# Nanobody design against a Salinisphaera VapC toxin

The target is a VapC family toxin from a type II toxin-antitoxin system in Salinisphaera.

Target sequence: MLFWDACAVIYFVDNIEPWASRLSARLLELDSRFSGHAVSELSLLECRIKPLREQNAAVLAAYDRFFSRKDLLQVPVNKAVILEAARVRAAYNLKTPDAFQAASALSLAGEVLFVTNDRCFDKVLGLRTEIIE

The binder is a 121-residue nanobody, numbered sequentially along the chain rather than by an antibody convention.

Starting sequence: QVQLQESGGGLVQPGGSLRLSCAASGRFDKANMISWFRQAPGKEREFVATARWNRVAIFYADSVQGRFTVSRDNAKNTVYLQMNSLKPEDTAVYYCAIFALQEDGGLKGYWGQGTQVTVSS

Computed backbone of the complex, before any changes:
């Protein structure tokens, strides 16, 4: 399972270079080893802030298409995830949104690779990270 | 769903040139990027280049920078990889691929079958 941090969703869907190209290439490299894709429901919030401020209807529609996919697992922000995010924030001093992203990935069973551009996640024990530089 | 077919591979001497083609058919979003990968015998598949159908971003692996050039023919739904100054190290099966957002396919990579490039004296 590939778990996408909100930054990965933003770069991919909003086509922000050079990250969109680098992420697309890396997703293709990982495709043979990992099947299935997941995000946090918090990413709905994080992805929509800037295009709402800018009144960018085209980008908002692109996010709607991405989050409407039936083959995208969306991890709910439930009590179990909230409590795990609190533990992660306390242990690793992550910002609250980052702690939720990590906690959501940690809540999934099986092999999970956390796709992000932020090395702050490298320190989280039990979180296997793929850093898109 | 999208289907990709590579062509143009062959045997060439060191310093020579080849032009590979990746023809796309079926339904796909032209906002998708197309990437070139290669796999030498006994090695992992490696990134070569990526391009957008809508032009702006083209990126190359360091090992091919300055020698390989991507171009596009949107009327034919075809992307080209011009390979110049070929070295024995460029010997591989070359693949094109799209990581598609299309609703009638999965959220996954779509790969061609590959075309062999051999650089040998």
């Amino acid at each position: 399972m590939l778990f996408w941090d909100a930054c990965a969703v933003i770069y991919f869907v909003d086509n922000i270079e050079p990250w969109a190209s680098r992420l697309s290439a890396r997703l293709l490299e990982l495709d043979s080893r990992f099947s299935g894709h997941a995000v946090s429901e918090l990413s709905l919030l994080e992805c929509r802030i800037k295009p709402l401020r800018e009144q960018n209807a085209a980008v908002l529609a692109a996010y709607d298409r991405f989050f409407s996919r039936k083959d995208l697992l969306q991890v709910p922000v439930n009590k179990a995830v909230i409590l795990e995010a609190a533990r992660v924030r306390a242990a690793y001093n992550l910002k609250t949104p980052d702690a939720f992203q990590a906690a959501s990935a940690l809540s999934l069973a099986g092999e999970v690779l956390f796709v992000t551009n932020d090395r702050c996640f490298d320190k989280v024990l039990g979180l296997r990270t793929e850093i898109i530089e | 769903q999208v289907q990709l077919q590579e062509s143009g591979g062959g045997l060439v001497q060191p310093g020579g040139s080849l032009r590979l083609s990746c023809a796309a058919s079926g339904r796909f979003d032209k906002a998708n990027m197309i990437s070139w990968f290669r796999q030498a015998p006994g090695k992992e598949r490696e990134f070569v280049a990526t391009a957008r159908w809508n032009r702006v971003a083209i990126f190359y692996a360091d090992s091919v920078q300055g020698r390989f050039t991507v171009s596009r023919d949107n009327a034919k739904n075809t992307v080209y990889l011009q390979m110049n100054s070929l070295k024995p190290e460029d010997t591989a099966v070359y693949y094109c691929a799209i990581f598609a957002l299309q609703e009638d396919g999965g959220l996954k990579g779509y790969w061609g079958q590959g075309t062999q490039v051999t650089v040998s004296s």

The site centers on a helical stretch of the target from P18 to D31, bordered by N15, strand residues W4 and H37, and F12, F66 and R69. The binder meets it with its CDR loops and framework. All structures and outcomes here are computed, with no assay behind them.

## 1. F99I+L107S

In CDR3, F99 nestles among target W4, F12, L27, L28 and H37, while L107 touches H37 and makes backbone hydrogen bonds to H37 and D71. Compared with the starting design, the pair is predicted to reduce affinity sharply. No reliable pose emerges. Both side chains shrink, probably leaving a hydrophobic patch underfilled.

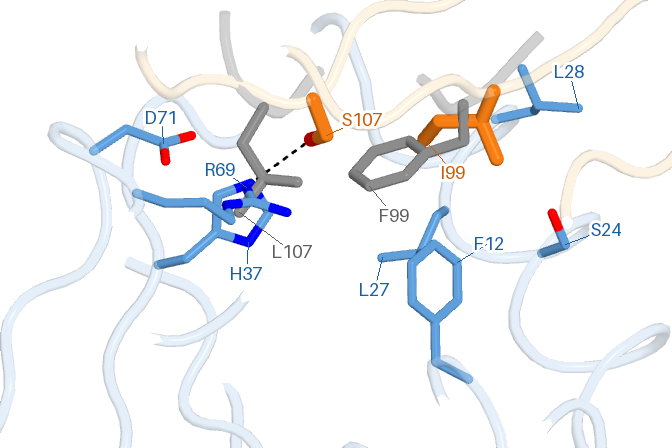
F99I+L107S near target F12, L27, L28 and H37, with old side chains gray, new ones orange and target residues blue. Each close-up shows one of several predicted models, with close polar atoms joined by dashes; the text counts only contacts that most of the models share.

## 2. L101Y+G109R

CDR3's L101 rests against target F12 and F66, and the G109 backbone hydrogen-bonds to target D31. The expected effect on affinity is strongly detrimental. The model cannot place the binder with confidence. Either larger side chain could crowd the interface, whatever attraction arginine has for D31.

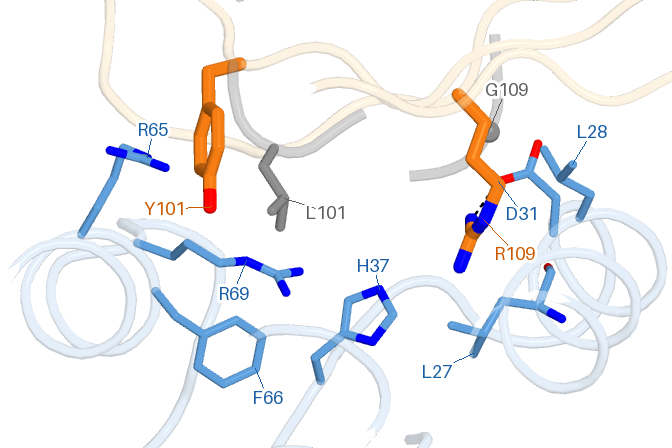
L101Y+G109R near target D31, F66 and R69.

## 3. A31S+E103M

A31 in CDR1 has no consistent target contact, and E103 in CDR3 grazes target R69. These substitutions are predicted to strengthen binding, and the design becomes the running best. S31 now brushes target N15 and M103 brushes R65. Such faint contacts do not explain the gain.

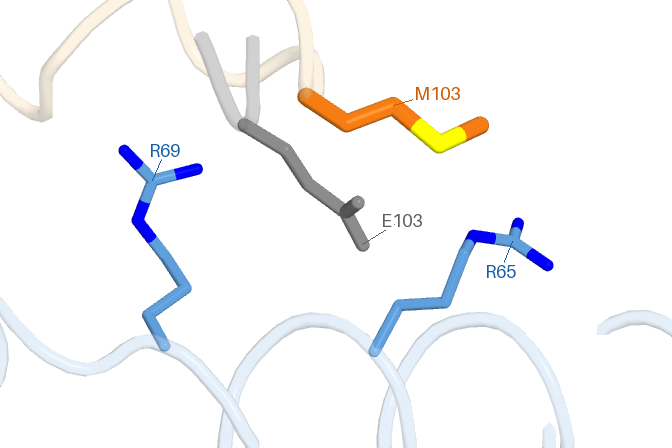
E103M near target R65 and R69.

## 4. R55Y+G109L

R55 in CDR2 lightly touches target E17, and G109 bonds to D31 through its backbone. With both replaced, predicted binding falls steeply. The pose is uncertain. A second failed pair involving G109 suggests little room for a side chain there, though R55Y may contribute.

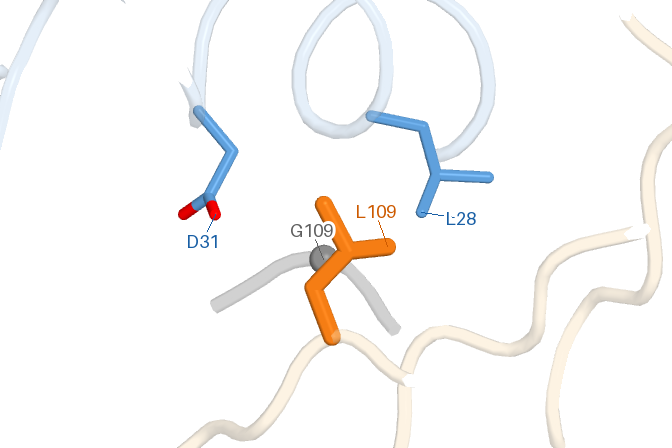
G109L near target L28 and D31.

## 5. R52F+F99N

R52 in CDR2 hydrogen-bonds to target N15 and forms a salt bridge with E17, while F99 fills the hydrophobic patch. Once the pair is introduced, the modelled interaction weakens greatly. No dependable complex forms. Phenylalanine cannot make arginine's polar bonds, and asparagine suits a greasy surface poorly, so either could be responsible.

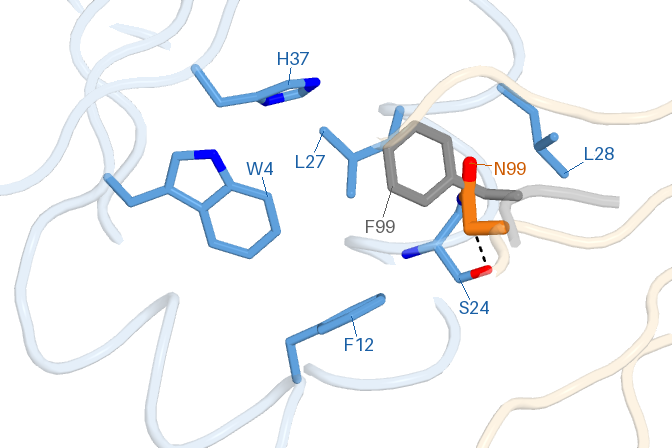
F99N near target W4, F12, L27, L28 and H37.

## 6. A97I+G105L

In CDR3, A97 lies against target L28 and the G105 backbone hydrogen-bonds to target R69. What this pair does to predicted binding is weaken it severely. The binder's placement is unresolved. Isoleucine may overfill the space beside L28, or the loop may need glycine's flexibility.

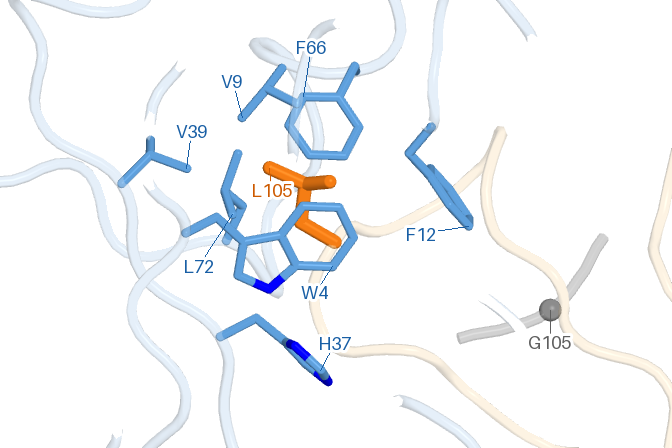
G105L laid onto the earlier design's pose, near target W4, F12, H37 and F66.

## 7. M33P

M33 in CDR1 lies across target A20, S21 and S24. Compared with the running best, M33P is predicted to enhance affinity, and it is carried forward. P33 touches S24, binder R52 gains a hydrogen bond to S21, and binder L101 loses a backbone bond to R69. The compact, rigid proline may let CDR1 and CDR2 settle better against the helix.

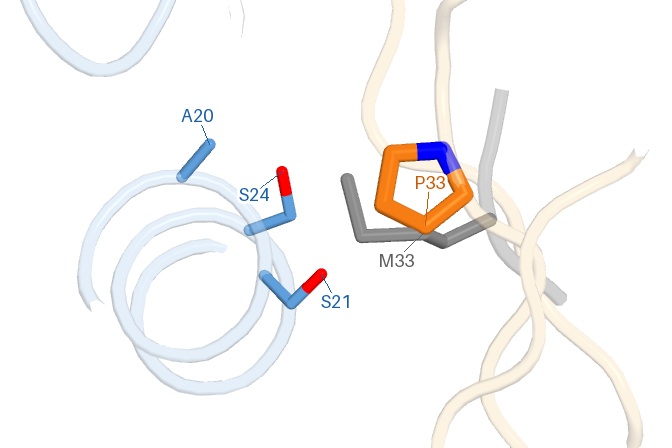
M33P near target A20, S21 and S24.

## 8. F99Y+M103E

F99 contacts target W4, F12, L27, L28 and H37, while M103, here returning to glutamate, now skims R69. The computed effect on affinity is beneficial, making this the running best. Y99 keeps F12, L27 and L28 and hydrogen-bonds to H37. E103 makes no lasting contact, and binder L107 loses its backbone bond to D71. The tyrosine hydroxyl is a plausible source of the gain, although neither substitution is tested alone.

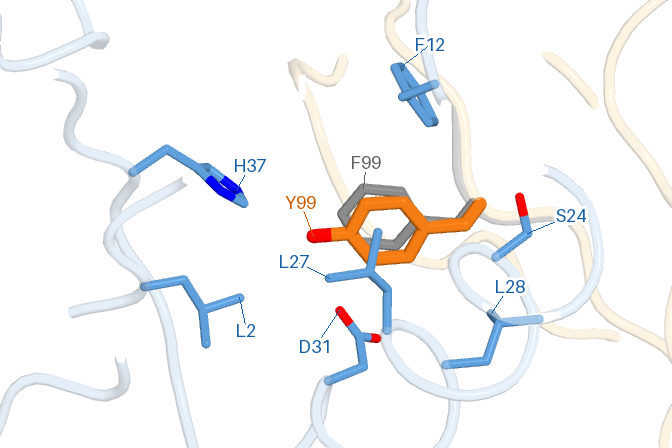
F99Y near target F12, L27, L28 and H37.

## 9. S31N+Y99A

Binder S31 brushes target N15, and Y99 sits against F12, L27 and L28 while bonding to H37. These substitutions are predicted to weaken binding greatly. N31 still only grazes N15, but A99 reaches just L28. Binder L107 regains its D71 bond while losing H37 and F66. Removing the ring probably leaves a cavity and unsettles the neighboring loop.

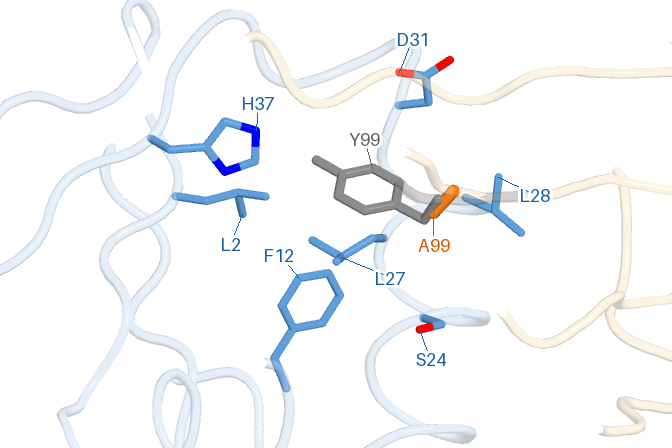
Y99A near target F12, L27, L28 and H37.

## 10. N54T

N54 in CDR2 makes no regular contact with the target. With N54T in place, predicted binding stays about level, and the running best is retained. T54 is likewise out of reach, which probably explains the tolerance.

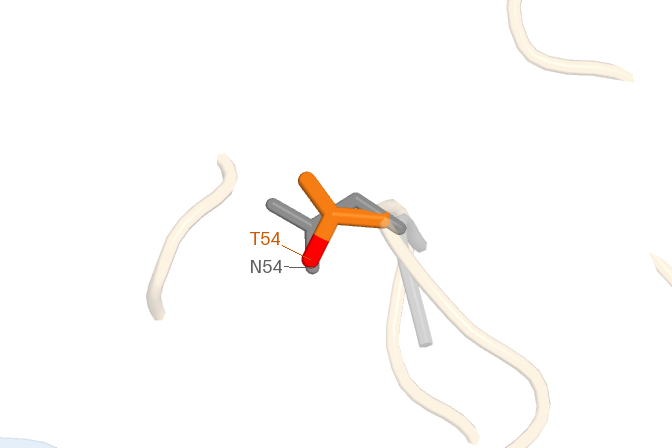
N54T, with no target residue close enough to draw.

## 11. R55Q+F59N

In CDR2, R55 now hydrogen-bonds to the backbone of target N15, and F59 leans on S21 and R22. Once the pair is introduced, the modelled interaction persists essentially unaltered, and neither substitution is kept. Q55 has no stable contact and N59 only grazes R22. The lost contacts appear to be peripheral.

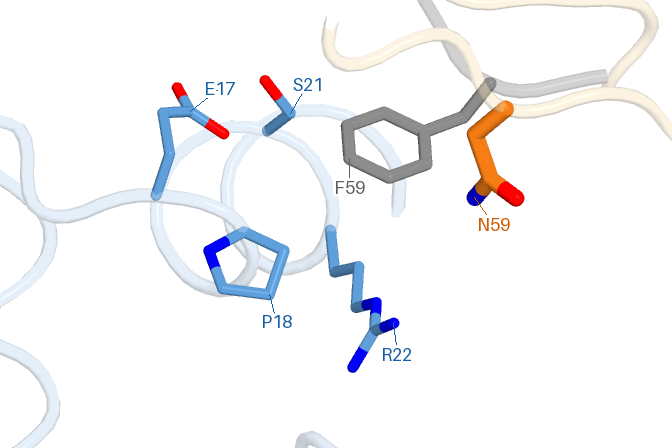
F59N near target E17, P18, S21 and R22.

## 12. L107F+K108R

L107 now touches target W4, F12, H37, F66 and R69, with a backbone bond to H37; its CDR3 neighbor K108 skims D31. The pair's predicted effect is to weaken binding substantially. F107 keeps F12, F66 and R69 but loses W4 and H37, its backbone bonding to D71 instead. R108 still skims D31. In the framework, T50 gains contact with S21 and W111 loses a hydrogen bond to D31. The rigid ring may fit less deeply than leucine, shifting the loop.

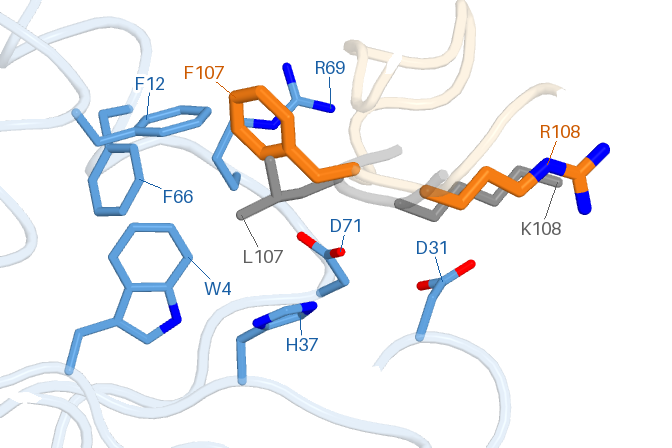
L107F+K108R near target W4, F12, D31, H37 and F66.

## 13. Y99W+L101K

Y99 covers the hydrophobic patch and bonds to target H37, while L101 now rests on target R69. Compared with the running best, the pair is predicted to reduce affinity drastically. No convincing pose results. Tryptophan may be too large, or lysine may be repelled by nearby arginines.

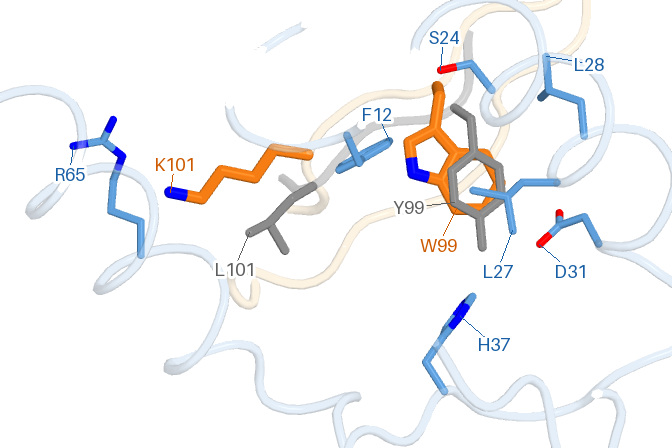
Y99W+L101K near target F12, L28, H37 and R65.

## 14. P33E+Y99K

P33 fits against target S21 and S24, and Y99 against F12, L27, L28 and H37. The expected effect on affinity is highly detrimental. The model finds no trustworthy arrangement. Both substitutions put charges at closely packed positions, where shedding water would likely be costly.

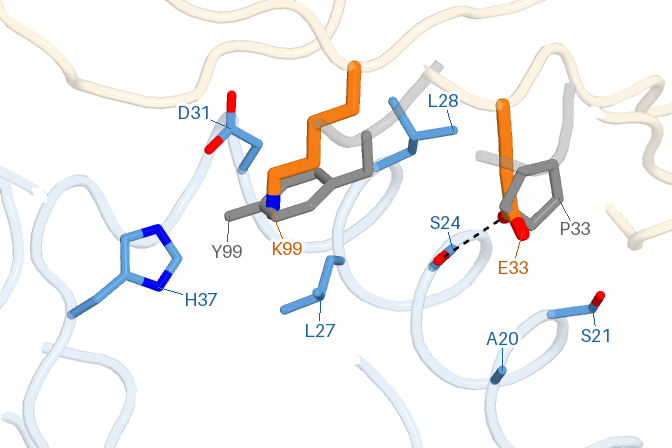
P33E+Y99K near target S21, S24, L27, L28 and H37.

## 15. Y99M

Y99, with its contacts to target F12, L27 and L28 and its bond to H37, is changed alone. This substitution is predicted to weaken binding greatly. M99 keeps L27 and L28 but loses F12 and H37. Binder L107 again gives up H37 and F66 while bonding to D71. Hydrophobicity alone seems insufficient: a six-membered aromatic ring probably both fills the patch and supports L107.

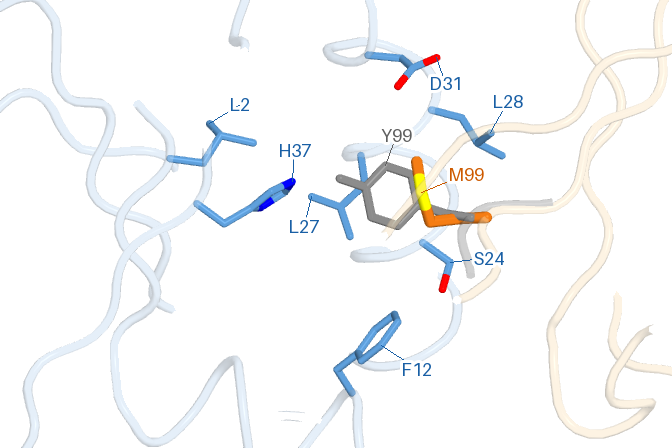
Y99M near target F12, L27, L28 and H37.

## 16. Y99A+G109H

Y99 spans the patch beside target H37, and the G109 backbone bonds to target D31. With this pair in place, predicted binding falls sharply. The pose is unresolved. Since A99 retains a pose in design 9, histidine at 109 may add a further problem.

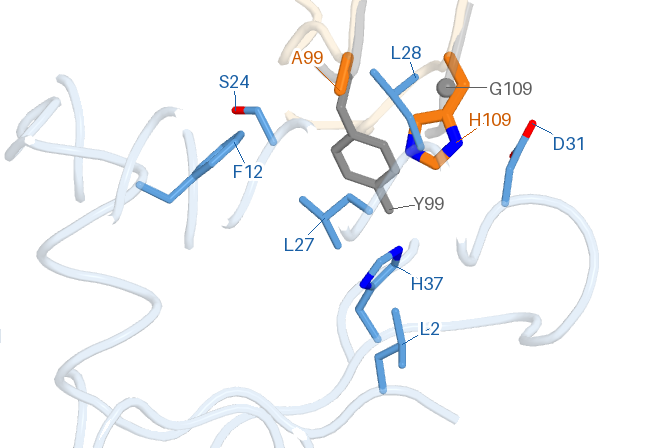
Y99A+G109H near target F12, L28, D31 and H37.

## 17. R55K+F59Y

R55 bonds to the backbone of target N15, and F59 contacts S21 and R22. Once these conservative substitutions are introduced, the modelled interaction is about unchanged, and the running best stands. K55 has no persistent contact, while Y59 keeps S21. This edge of the interface again seems forgiving.

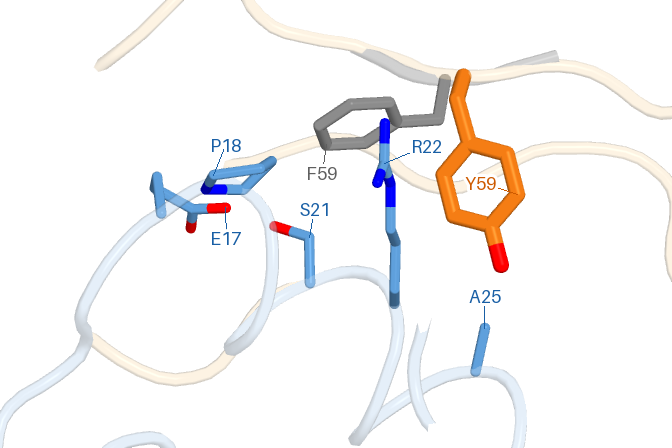
R55K+F59Y near target P18, S21 and R22.

## What the target wants

The best overall is design 8, which carries A31S+M33P+F99Y. Its interface is modelled with confidence, and it is predicted to bind far better than the start.

Final sequence: QVQLQESGGGLVQPGGSLRLSCAASGRFDKSNPISWFRQAPGKEREFVATARWNRVAIFYADSVQGRFTVSRDNAKNTVYLQMNSLKPEDTAVYYCAIYALQEDGGLKGYWGQGTQVTVSS

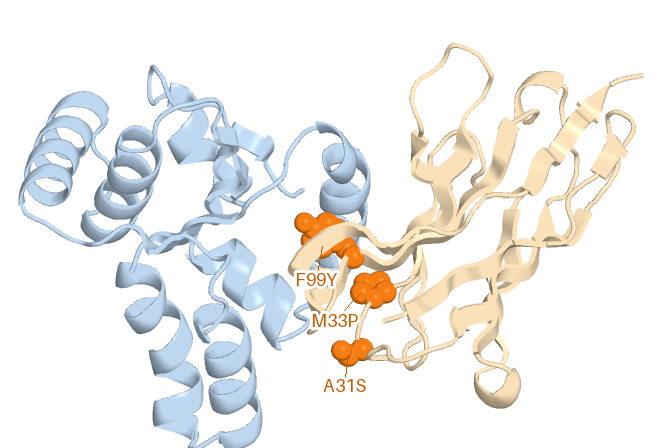
The final complex, target pale blue and binder pale orange, with side chains that differ from the start as orange spheres.

The predictions favor a CDR3 that fills the hydrophobic patch precisely. Binder position 99 wants phenylalanine or, apparently better, tyrosine, which covers target F12, L27 and L28 and bonds to H37. Methionine there is a large predicted loss by itself, and every pair with a smaller, charged or larger replacement also fares badly. Beside it, leucine at 107 reaches target W4, F12, H37 and F66.

Along the helix, the predictions favor compact proline at binder position 33. The best design also keeps R52 bonded to target N15, S21 and E17. Framework F37, F47 and W111 cover the stretch from target A25 to D31, though their contribution is untested.

Avoid adding bulk at binder A97, G105, L107 or G109, adding charge at P33, or replacing R52 or L101, bearing in mind that these warnings all come from paired substitutions. Binder positions 54, 55 and 59 accept the changes tried with little predicted effect and offer the most freedom.